# Designing a minibinder against a bacterial cyclic nucleotide-binding protein

A phenylalanine near the start of a long helix was the landmark of the site on the target, a bacterial cyclic nucleotide-binding domain-containing protein. The starting binder, 78 residues long, laid its first and fourth helices around this ring and along the helix beyond it.

Target sequence: MNEGALGRLYEDGETVVNQGEVGNCMHVVQSGQVAVLIAGPGGETQVGTLGTGDVFGEMALFTGEPRTATIRAQGRARILTVDKRQFLRRAHEDPSLAFSILHKMAHRIKELNLEVVRLKGAGAGL

Starting binder: SEEREKEIKELAKELKKNAKETKKLAAEYGGESEEEFDEFDKIDFEELLKKGKFDELIIELFKQSSSLRKFIYKLLNQ

Predicted starting complex, target first:
Amino acid sequence: MNEGALGRLYEDGETVVNQGEVGNCMHVVQSGQVAVLIAGPGGETQVGTLGTGDVFGEMALFTGEPRTATIRAQGRARILTVDKRQFLRRAHEDPSLAFSILHKMAHRIKELNLEVVRLKGAGAGL
Amino acid sequence: SEEREKEIKELAKELKKNAKETKKLAAEYGGESEEEFDEFDKIDFEELLKKGKFDELIIELFKQSSSLRKFIYKLLNQ
Repeated sequence: MNEGALGRLYEDGETVVNQGEVGNCMHVVQSGQVAVLIAGPGGETQVGTLGTGDVFGEMALFTGEPRTATIRAQGRARILTVDKRQFLRRAHEDPSLAFSILHKMAHRIKELNLEVVRLKGAGAGL
Repeated sequence: SEEREKEIKELAKELKKNAKETKKLAAEYGGESEEEFDEFDKIDFEELLKKGKFDELIIELFKQSSSLRKFIYKLLNQ
């Protein structure tokens, strides 16, 4: 439940993860918002926002790939950091977080399948 | 519990449906990805969920989504 589940508070503009870092943890937004920023020629560009219940960094945790974006608090945000051992322990007791991640990935794969159909359907009509 | 077992079966069904659709799309629209997507269709998602193999499942789904993104990028850049 909430025992030891309380994340760290981040102040406005405080960085949670930097693009390009190799990490062994994922994060859950417990309250507030974070900006998703990608480095470009003119500096950082915000490409998204994550809020309460959103998960980030799960791919870095499981694949070892570098972070693909910088995540920075946008206003005050509470962020729970979870390493692989903590994830597996929590999933053993209550797999709701794991199911949440898997459902999001399933939805994303479905959307990608639909995008393939859309692109091939549009092209095939020539 | 019975509720959790229902959740597992529903999620496994969705994951399997996605893998089958991806395999179908790869076979229909071609590409070097067909063998890779066939491997995803062979995964016993329900068994992995029942065993709590969440890290393995996340890795496999990431691989599938990565392969699909590459295929989409090829389609967009033709």

Every structure described here, and every gain, loss or tie, was computed rather than measured. Each design added one mutation to the running best, which was initially the starting binder.

1. Versus the running best, Leu57 to Ala was predicted to bind equally well. On the binder's fourth helix, leucine had rested against target Leu102, which alanine hardly reached. That hydrophobic contact appeared dispensable, but removing it brought no advantage, and leucine stayed.

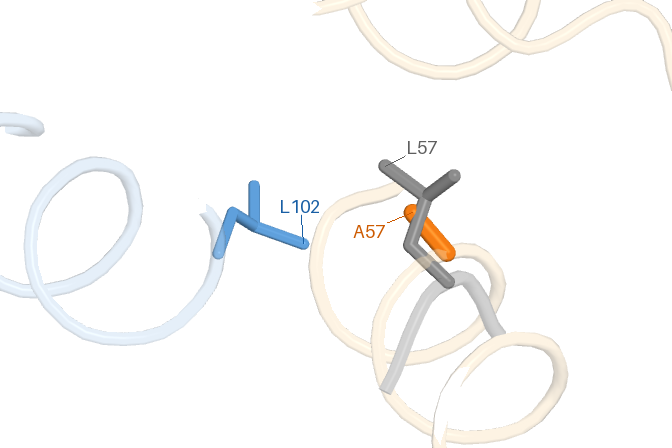
Leu57 to Ala beside target Leu102, with the old side chain gray, the new one orange and target residues blue. In every panel, a dashed line is a polar contact in that particular model; the description keeps to bonds found in a majority of the models.

2. Asp41 to Ser: predicted binding held steady versus the running best. Neither side chain made a lasting target contact from this spot on the second helix, which may explain why losing the charge mattered little. The mutation was not kept.

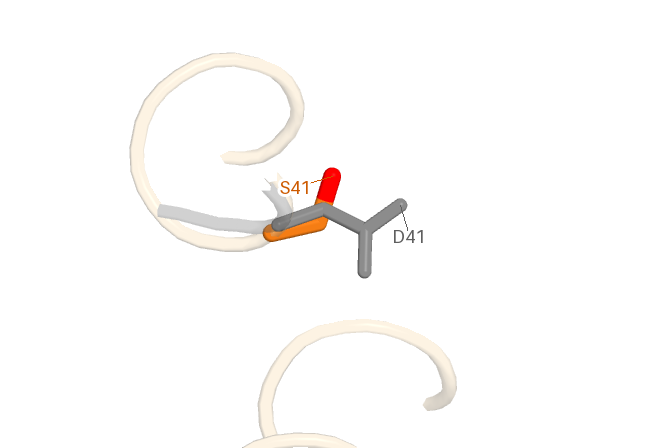
Asp41 to Ser, with the old binder laid onto the new pose and no target residue close enough to draw.

3. Against the target, the Tyr29 to Gln form was predicted to perform on a par with the running best. The first-helix tyrosine had leaned on target Lys120, whereas glutamine only grazed it. Binder Glu28 gained a salt bridge to that lysine, perhaps compensating. Tyrosine was retained.

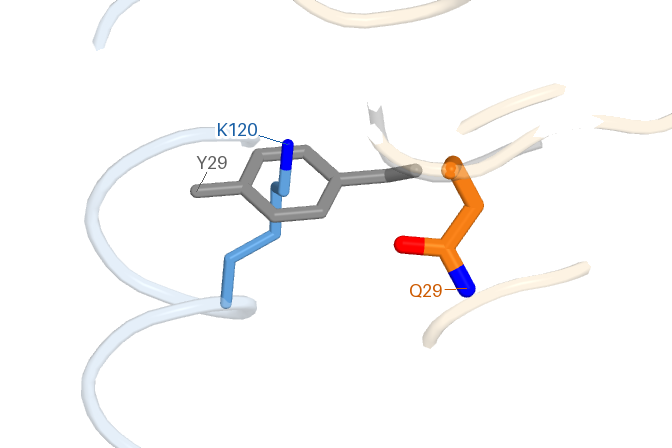
Tyr29 to Gln near target Lys120, with the old binder laid onto the new pose.

4. Within the binder, the Leu25 to Met mutation did not appreciably alter predicted affinity. Leucine, on the first helix, had touched target Asn113, Val116 and Val117; methionine lost only Val117. One flexible hydrophobic side chain apparently stood in for the other, and leucine remained.

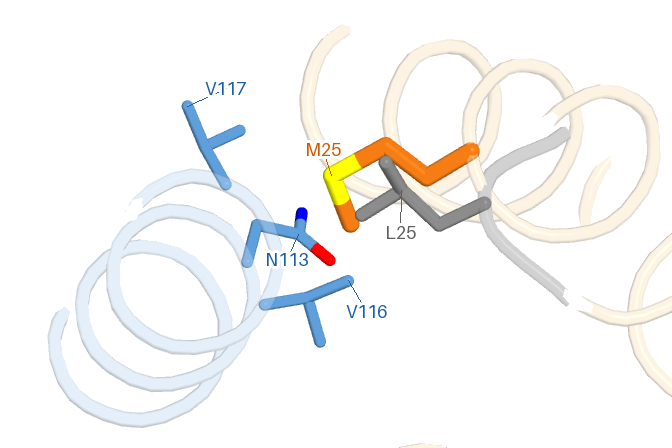
Leu25 to Met with target Asn113, Val116 and Val117.

5. The Ser65 to Ala mutation seemed to help predicted binding. Serine, on the fourth helix, had only brushed target Ile109 and Leu112, while alanine settled against target Met105. The pose shifted, and binder Glu7 and Asp55 gained hydrogen bonds to target His103 and His92, respectively. Alanine favors helices and brings no hydroxyl into greasy surroundings, either of which could have contributed. This design became the running best.

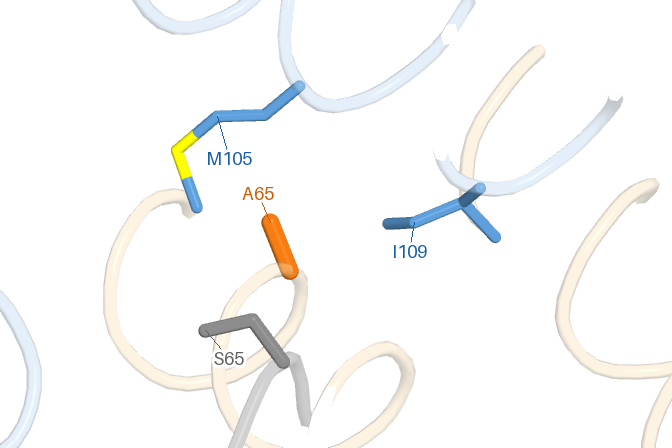
Ser65 to Ala near target Met105 and Ile109, with the old binder laid onto the new pose.

6. Versus the running best, Gln78 to His bound about equally well in the prediction. The binder's last residue had made a backbone hydrogen bond to target Lys120, which histidine scarcely touched. Chain ends often fray, so that bond was plausibly worth little. Glutamine stayed.

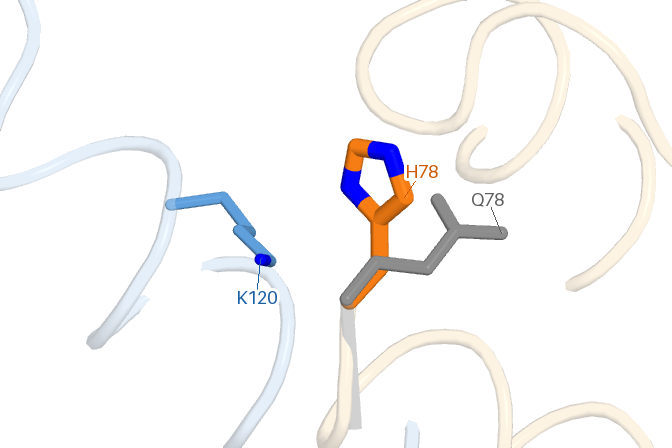
Gln78 to His beside target Lys120.

7. Asn18 to Val: computed binding held level with the running best. This first-helix asparagine had hydrogen-bonded to the backbone of target Ala106 and, through its own backbone, to target Asn113. Valine lost those bonds but still lay against target Ile109 and Lys110, suggesting that nonpolar packing could serve about as well. It was not adopted.

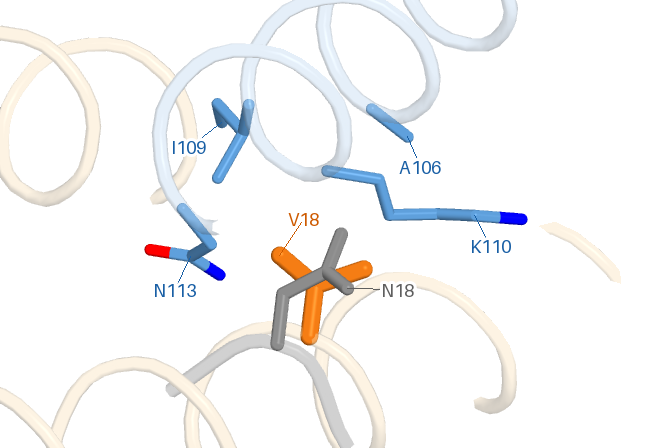
Asn18 to Val with target Ala106, Ile109, Lys110 and Asn113.

8. Against the target, the Phe54 to Tyr form was expected to match the running best. Since the pose had shifted, this fourth-helix ring had lacked a stable target contact, and tyrosine found none either. The added hydroxyl seemingly had nothing to engage, and phenylalanine was kept.

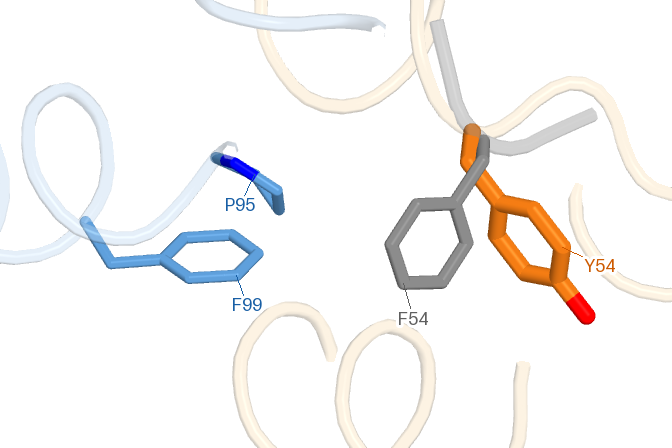
Phe54 to Tyr near target Pro95 and Phe99.

9. Within the binder, Asn18 to Ile left predicted affinity about where it was. Isoleucine gave up asparagine's hydrogen bonds and nestled against target Ala106, Ile109 and Lys110. As with valine, a branched hydrophobic residue looked like an even trade, so the running best stood.

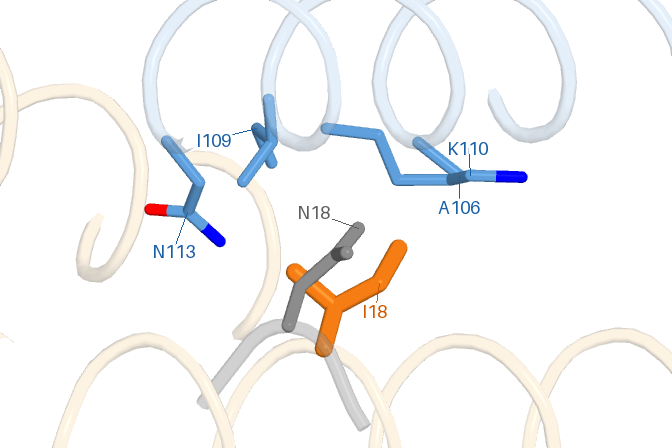
Asn18 to Ile with target Ala106, Ile109, Lys110 and Asn113.

10. The Tyr73 to Phe mutation seemed to do nothing for modelled binding. From the fourth helix, tyrosine had contacted target Val36, Ile38, Val47 and Leu112. Phenylalanine exchanged Val36 and Ile38 for target Gly48 and Leu50. Either ring apparently suited this largely nonpolar patch, and tyrosine remained.

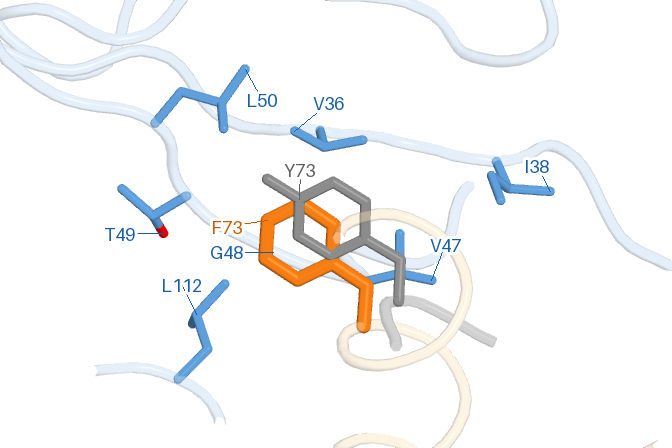
Tyr73 to Phe among target Val36, Ile38, Val47, Gly48, Leu50 and Leu112.

11. Versus the running best, Arg69 to Glu was predicted to bind worse. The fourth-helix arginine had formed a salt bridge with target Glu58 and a hydrogen bond to the backbone of target Val55. Glutamate paired with target Arg108 instead, but placed a negative charge beside Glu58, which also lost its hydrogen bond from binder Ser66. The repulsion and lost bonds probably outweighed the new pairing, and arginine stayed.

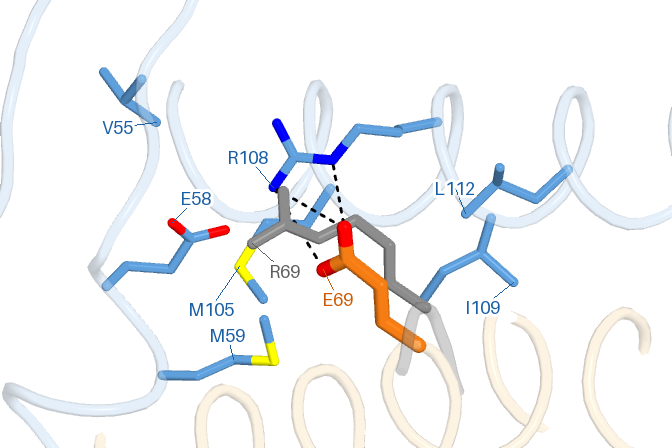
Arg69 to Glu with target Val55, Glu58, Met59, Arg108 and Leu112.

12. Ser66 to Leu: predicted binding deteriorated versus the running best. Serine, also on the fourth helix, had hydrogen-bonded to target Glu58. Leucine lay against target Met59, Phe62, Thr63 and Met105, and binder Arg69 lost its bond to the backbone of target Val55. Broader packing seemingly could not repay the disrupted polar network, and the mutation was dropped.

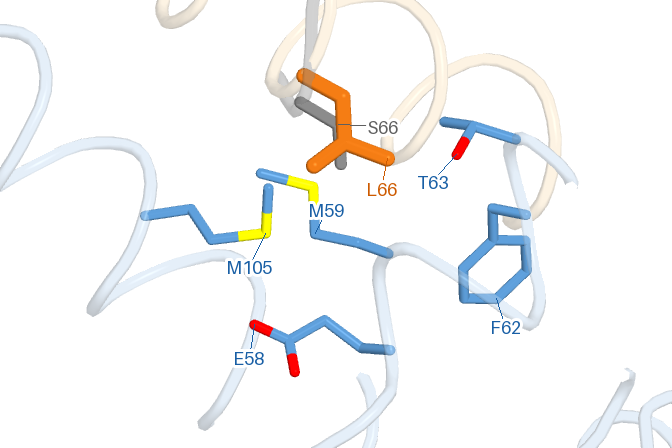
Ser66 to Leu with target Glu58, Met59, Phe62, Thr63 and Met105.

13. Against the target, the Phe71 to Leu form was predicted to perform far better than the running best. The fourth-helix phenylalanine had made no consistent target contact, whereas leucine met target Val116. The pose shifted again, bringing binder Leu49, Phe54 and Asp55 against target Phe99, Ala98 and Leu88, respectively. The local contact alone hardly explained so large a gain; the smaller side chain may have let the whole binder seat better. This design, carrying Ala65 and Leu71, became the running best.

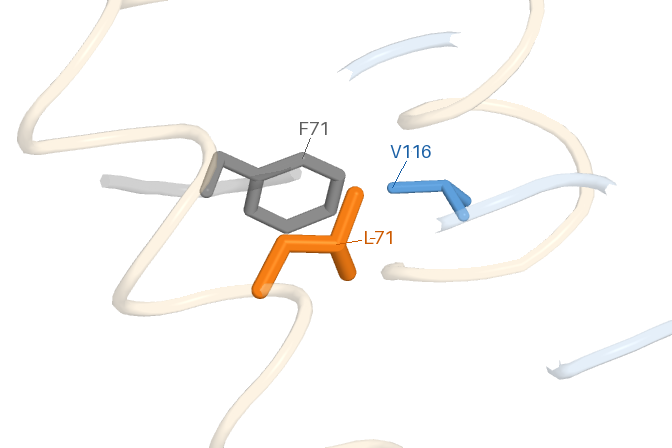
Phe71 to Leu beside target Val116.

14. Within the binder, Asn18 to Glu sharply decreased predicted affinity. Glutamate hydrogen-bonded to target Asn113 and still touched Lys110, but lost the bond to target Ala106 and the packing against Ile109. Valine and isoleucine had shed that bond harmlessly, although in an earlier pose. The likelier costs were therefore losing Ile109 and bringing a charge near nonpolar surface. Asparagine was retained.

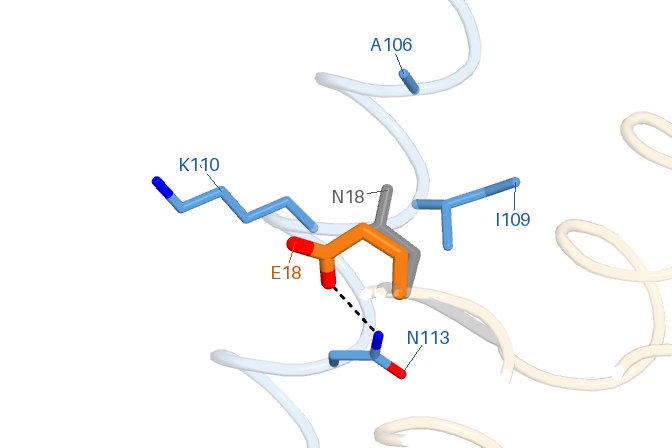
Asn18 to Glu with target Ala106, Ile109, Lys110 and Asn113.

15. The Leu11 to Tyr mutation seemed to hurt computed binding. Tyrosine preserved this first-helix position's contacts with target Phe99, Leu102 and His103, and added a hydrogen bond to the His103 backbone. However, binder Glu7 lost its bond to that histidine, and binder Ser66 and Arg69 lost their polar links to target Glu58. The larger ring may have disturbed the fit farther along the interface, and it was discarded.

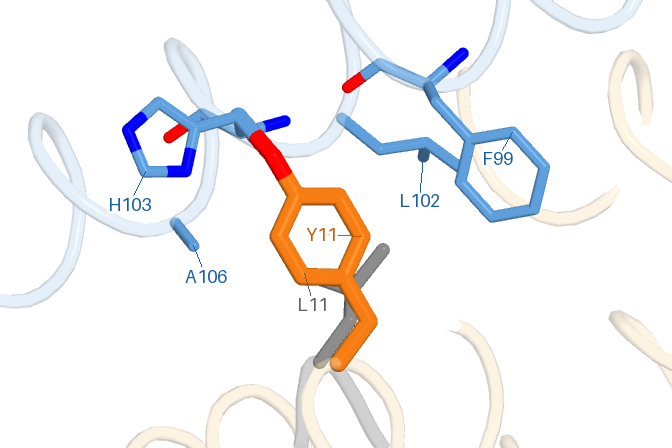
Leu11 to Tyr with target Phe99, Leu102, His103 and Ala106.

16. Versus the running best, binder Phe62 to Arg was predicted to bind far worse. From the fourth helix, the ring had occupied a pocket formed by target Met26, Val55, Phe56, Met59 and Met105. Arginine instead lay against the target's own Phe62 and Thr63, hydrogen-bonding to the backbone of the former. Burying a charge is costly, so arginine probably could not take over the ring's hydrophobic role. Phenylalanine stayed.

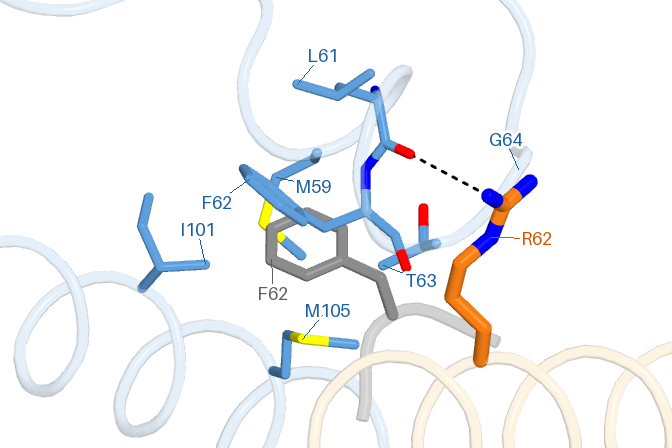
Binder Phe62 to Arg with target Met59, Phe62, Thr63 and Met105.

17. Ile58 to Val: modelled binding deteriorated greatly versus the running best. The fourth-helix isoleucine had fitted against target Phe87, Leu88, Ile101 and Leu102. Of these, valine kept only Phe87, touching target Phe62 and Met105 instead, while binder Phe62 lost hold of target Val55 and Phe56. Removing a single carbon thus appeared to unsettle the neighboring pocket too. The mutation was set aside.

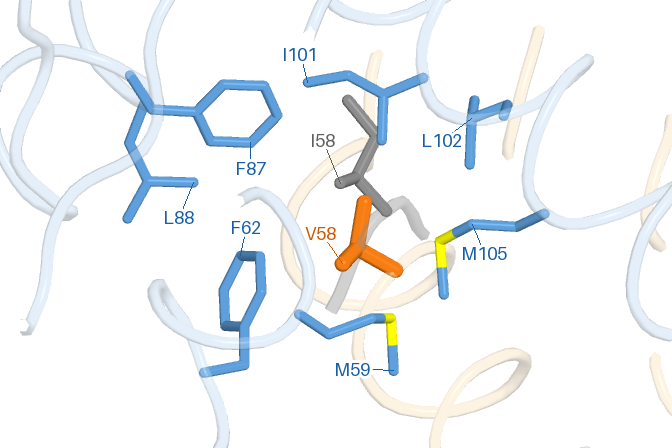
Ile58 to Val among target Phe62, Phe87, Leu88, Ile101, Leu102 and Met105.

18. Against the target, the Ile72 to Gln form was expected to perform far worse than the running best. This fourth-helix isoleucine had bridged Ile38 on a target strand and Glu115, Val116 and Leu119 on the long target helix. Glutamine retained only Leu119, and binder Phe62 and Ser66 also lost contacts. A polar amide was presumably ill suited to this mostly hydrophobic cleft, and isoleucine remained.

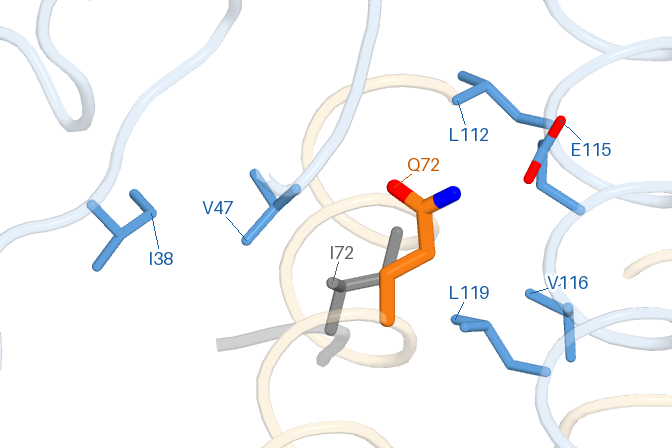
Ile72 to Gln with target Ile38, Glu115, Val116 and Leu119.

19. Within the binder, Tyr29 to Leu left predicted affinity essentially unaltered. Leucine rested on target Lys120 as tyrosine had, and binder Glu28 again gained a salt bridge to it. Together with the glutamine design, this suggested that the position did not need an aromatic ring. Leucine was not carried forward.

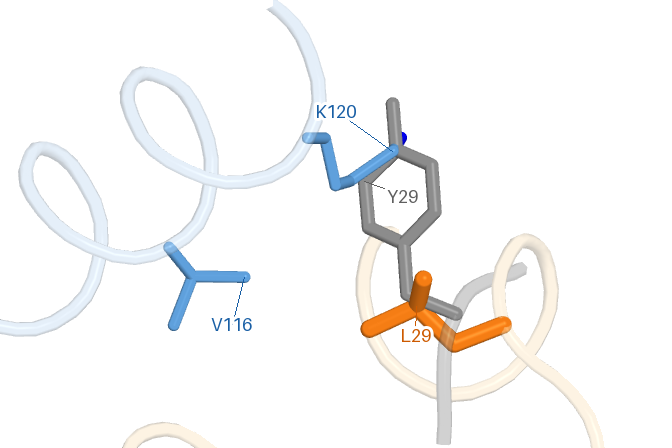
Tyr29 to Leu near target Val116 and Lys120.

The best design overall was design 13, which combined Ser65 to Ala with Phe71 to Leu. It was predicted to bind far better than the starting binder, and its interface was modelled with confidence.

Final binder: SEEREKEIKELAKELKKNAKETKKLAAEYGGESEEEFDEFDKIDFEELLKKGKFDELIIELFKQASSLRKLIYKLLNQ

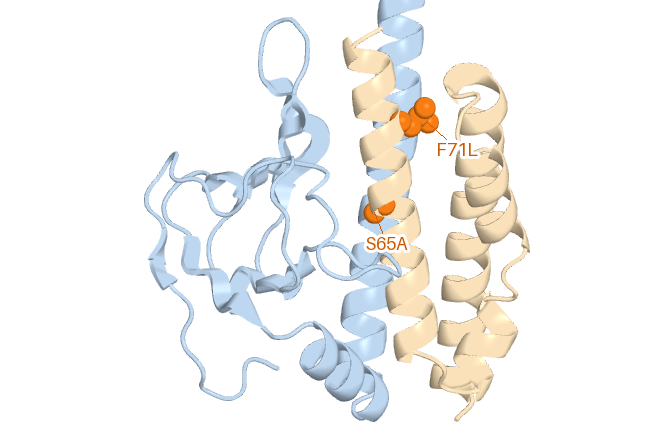
The final complex, with the target pale blue, the binder pale orange and the changed side chains, Ala65 and Leu71, as orange spheres.

For this target, the predictions favored a binder whose fourth helix carried closely fitted hydrophobic anchors: Ile58 against target Phe87, Leu88, Ile101 and Leu102, Phe62 in the methionine-rich pocket, and Ile72 between target Ile38 and the long helix. On that same binder helix, they preferred alanine to serine at 65 and leucine to phenylalanine at 71. They also favored polar partners for target Glu58, namely a small hydrogen-bonding residue at binder position 66 and a positive one at 69.

On the binder's first helix, the predictions preferred leucine to tyrosine at 11, beside target Phe99, and an uncharged residue at 18 that reached target Ile109. Binder positions 25, 29, 41, 54, 57, 73 and 78 tolerated the substitutions tried, though most were examined only in earlier poses. The changes predicted to be worth avoiding were a negative charge at 18 or 69, added bulk at 11 or 66, a shorter side chain at 58, and a charged or polar replacement for the anchors at 62 and 72.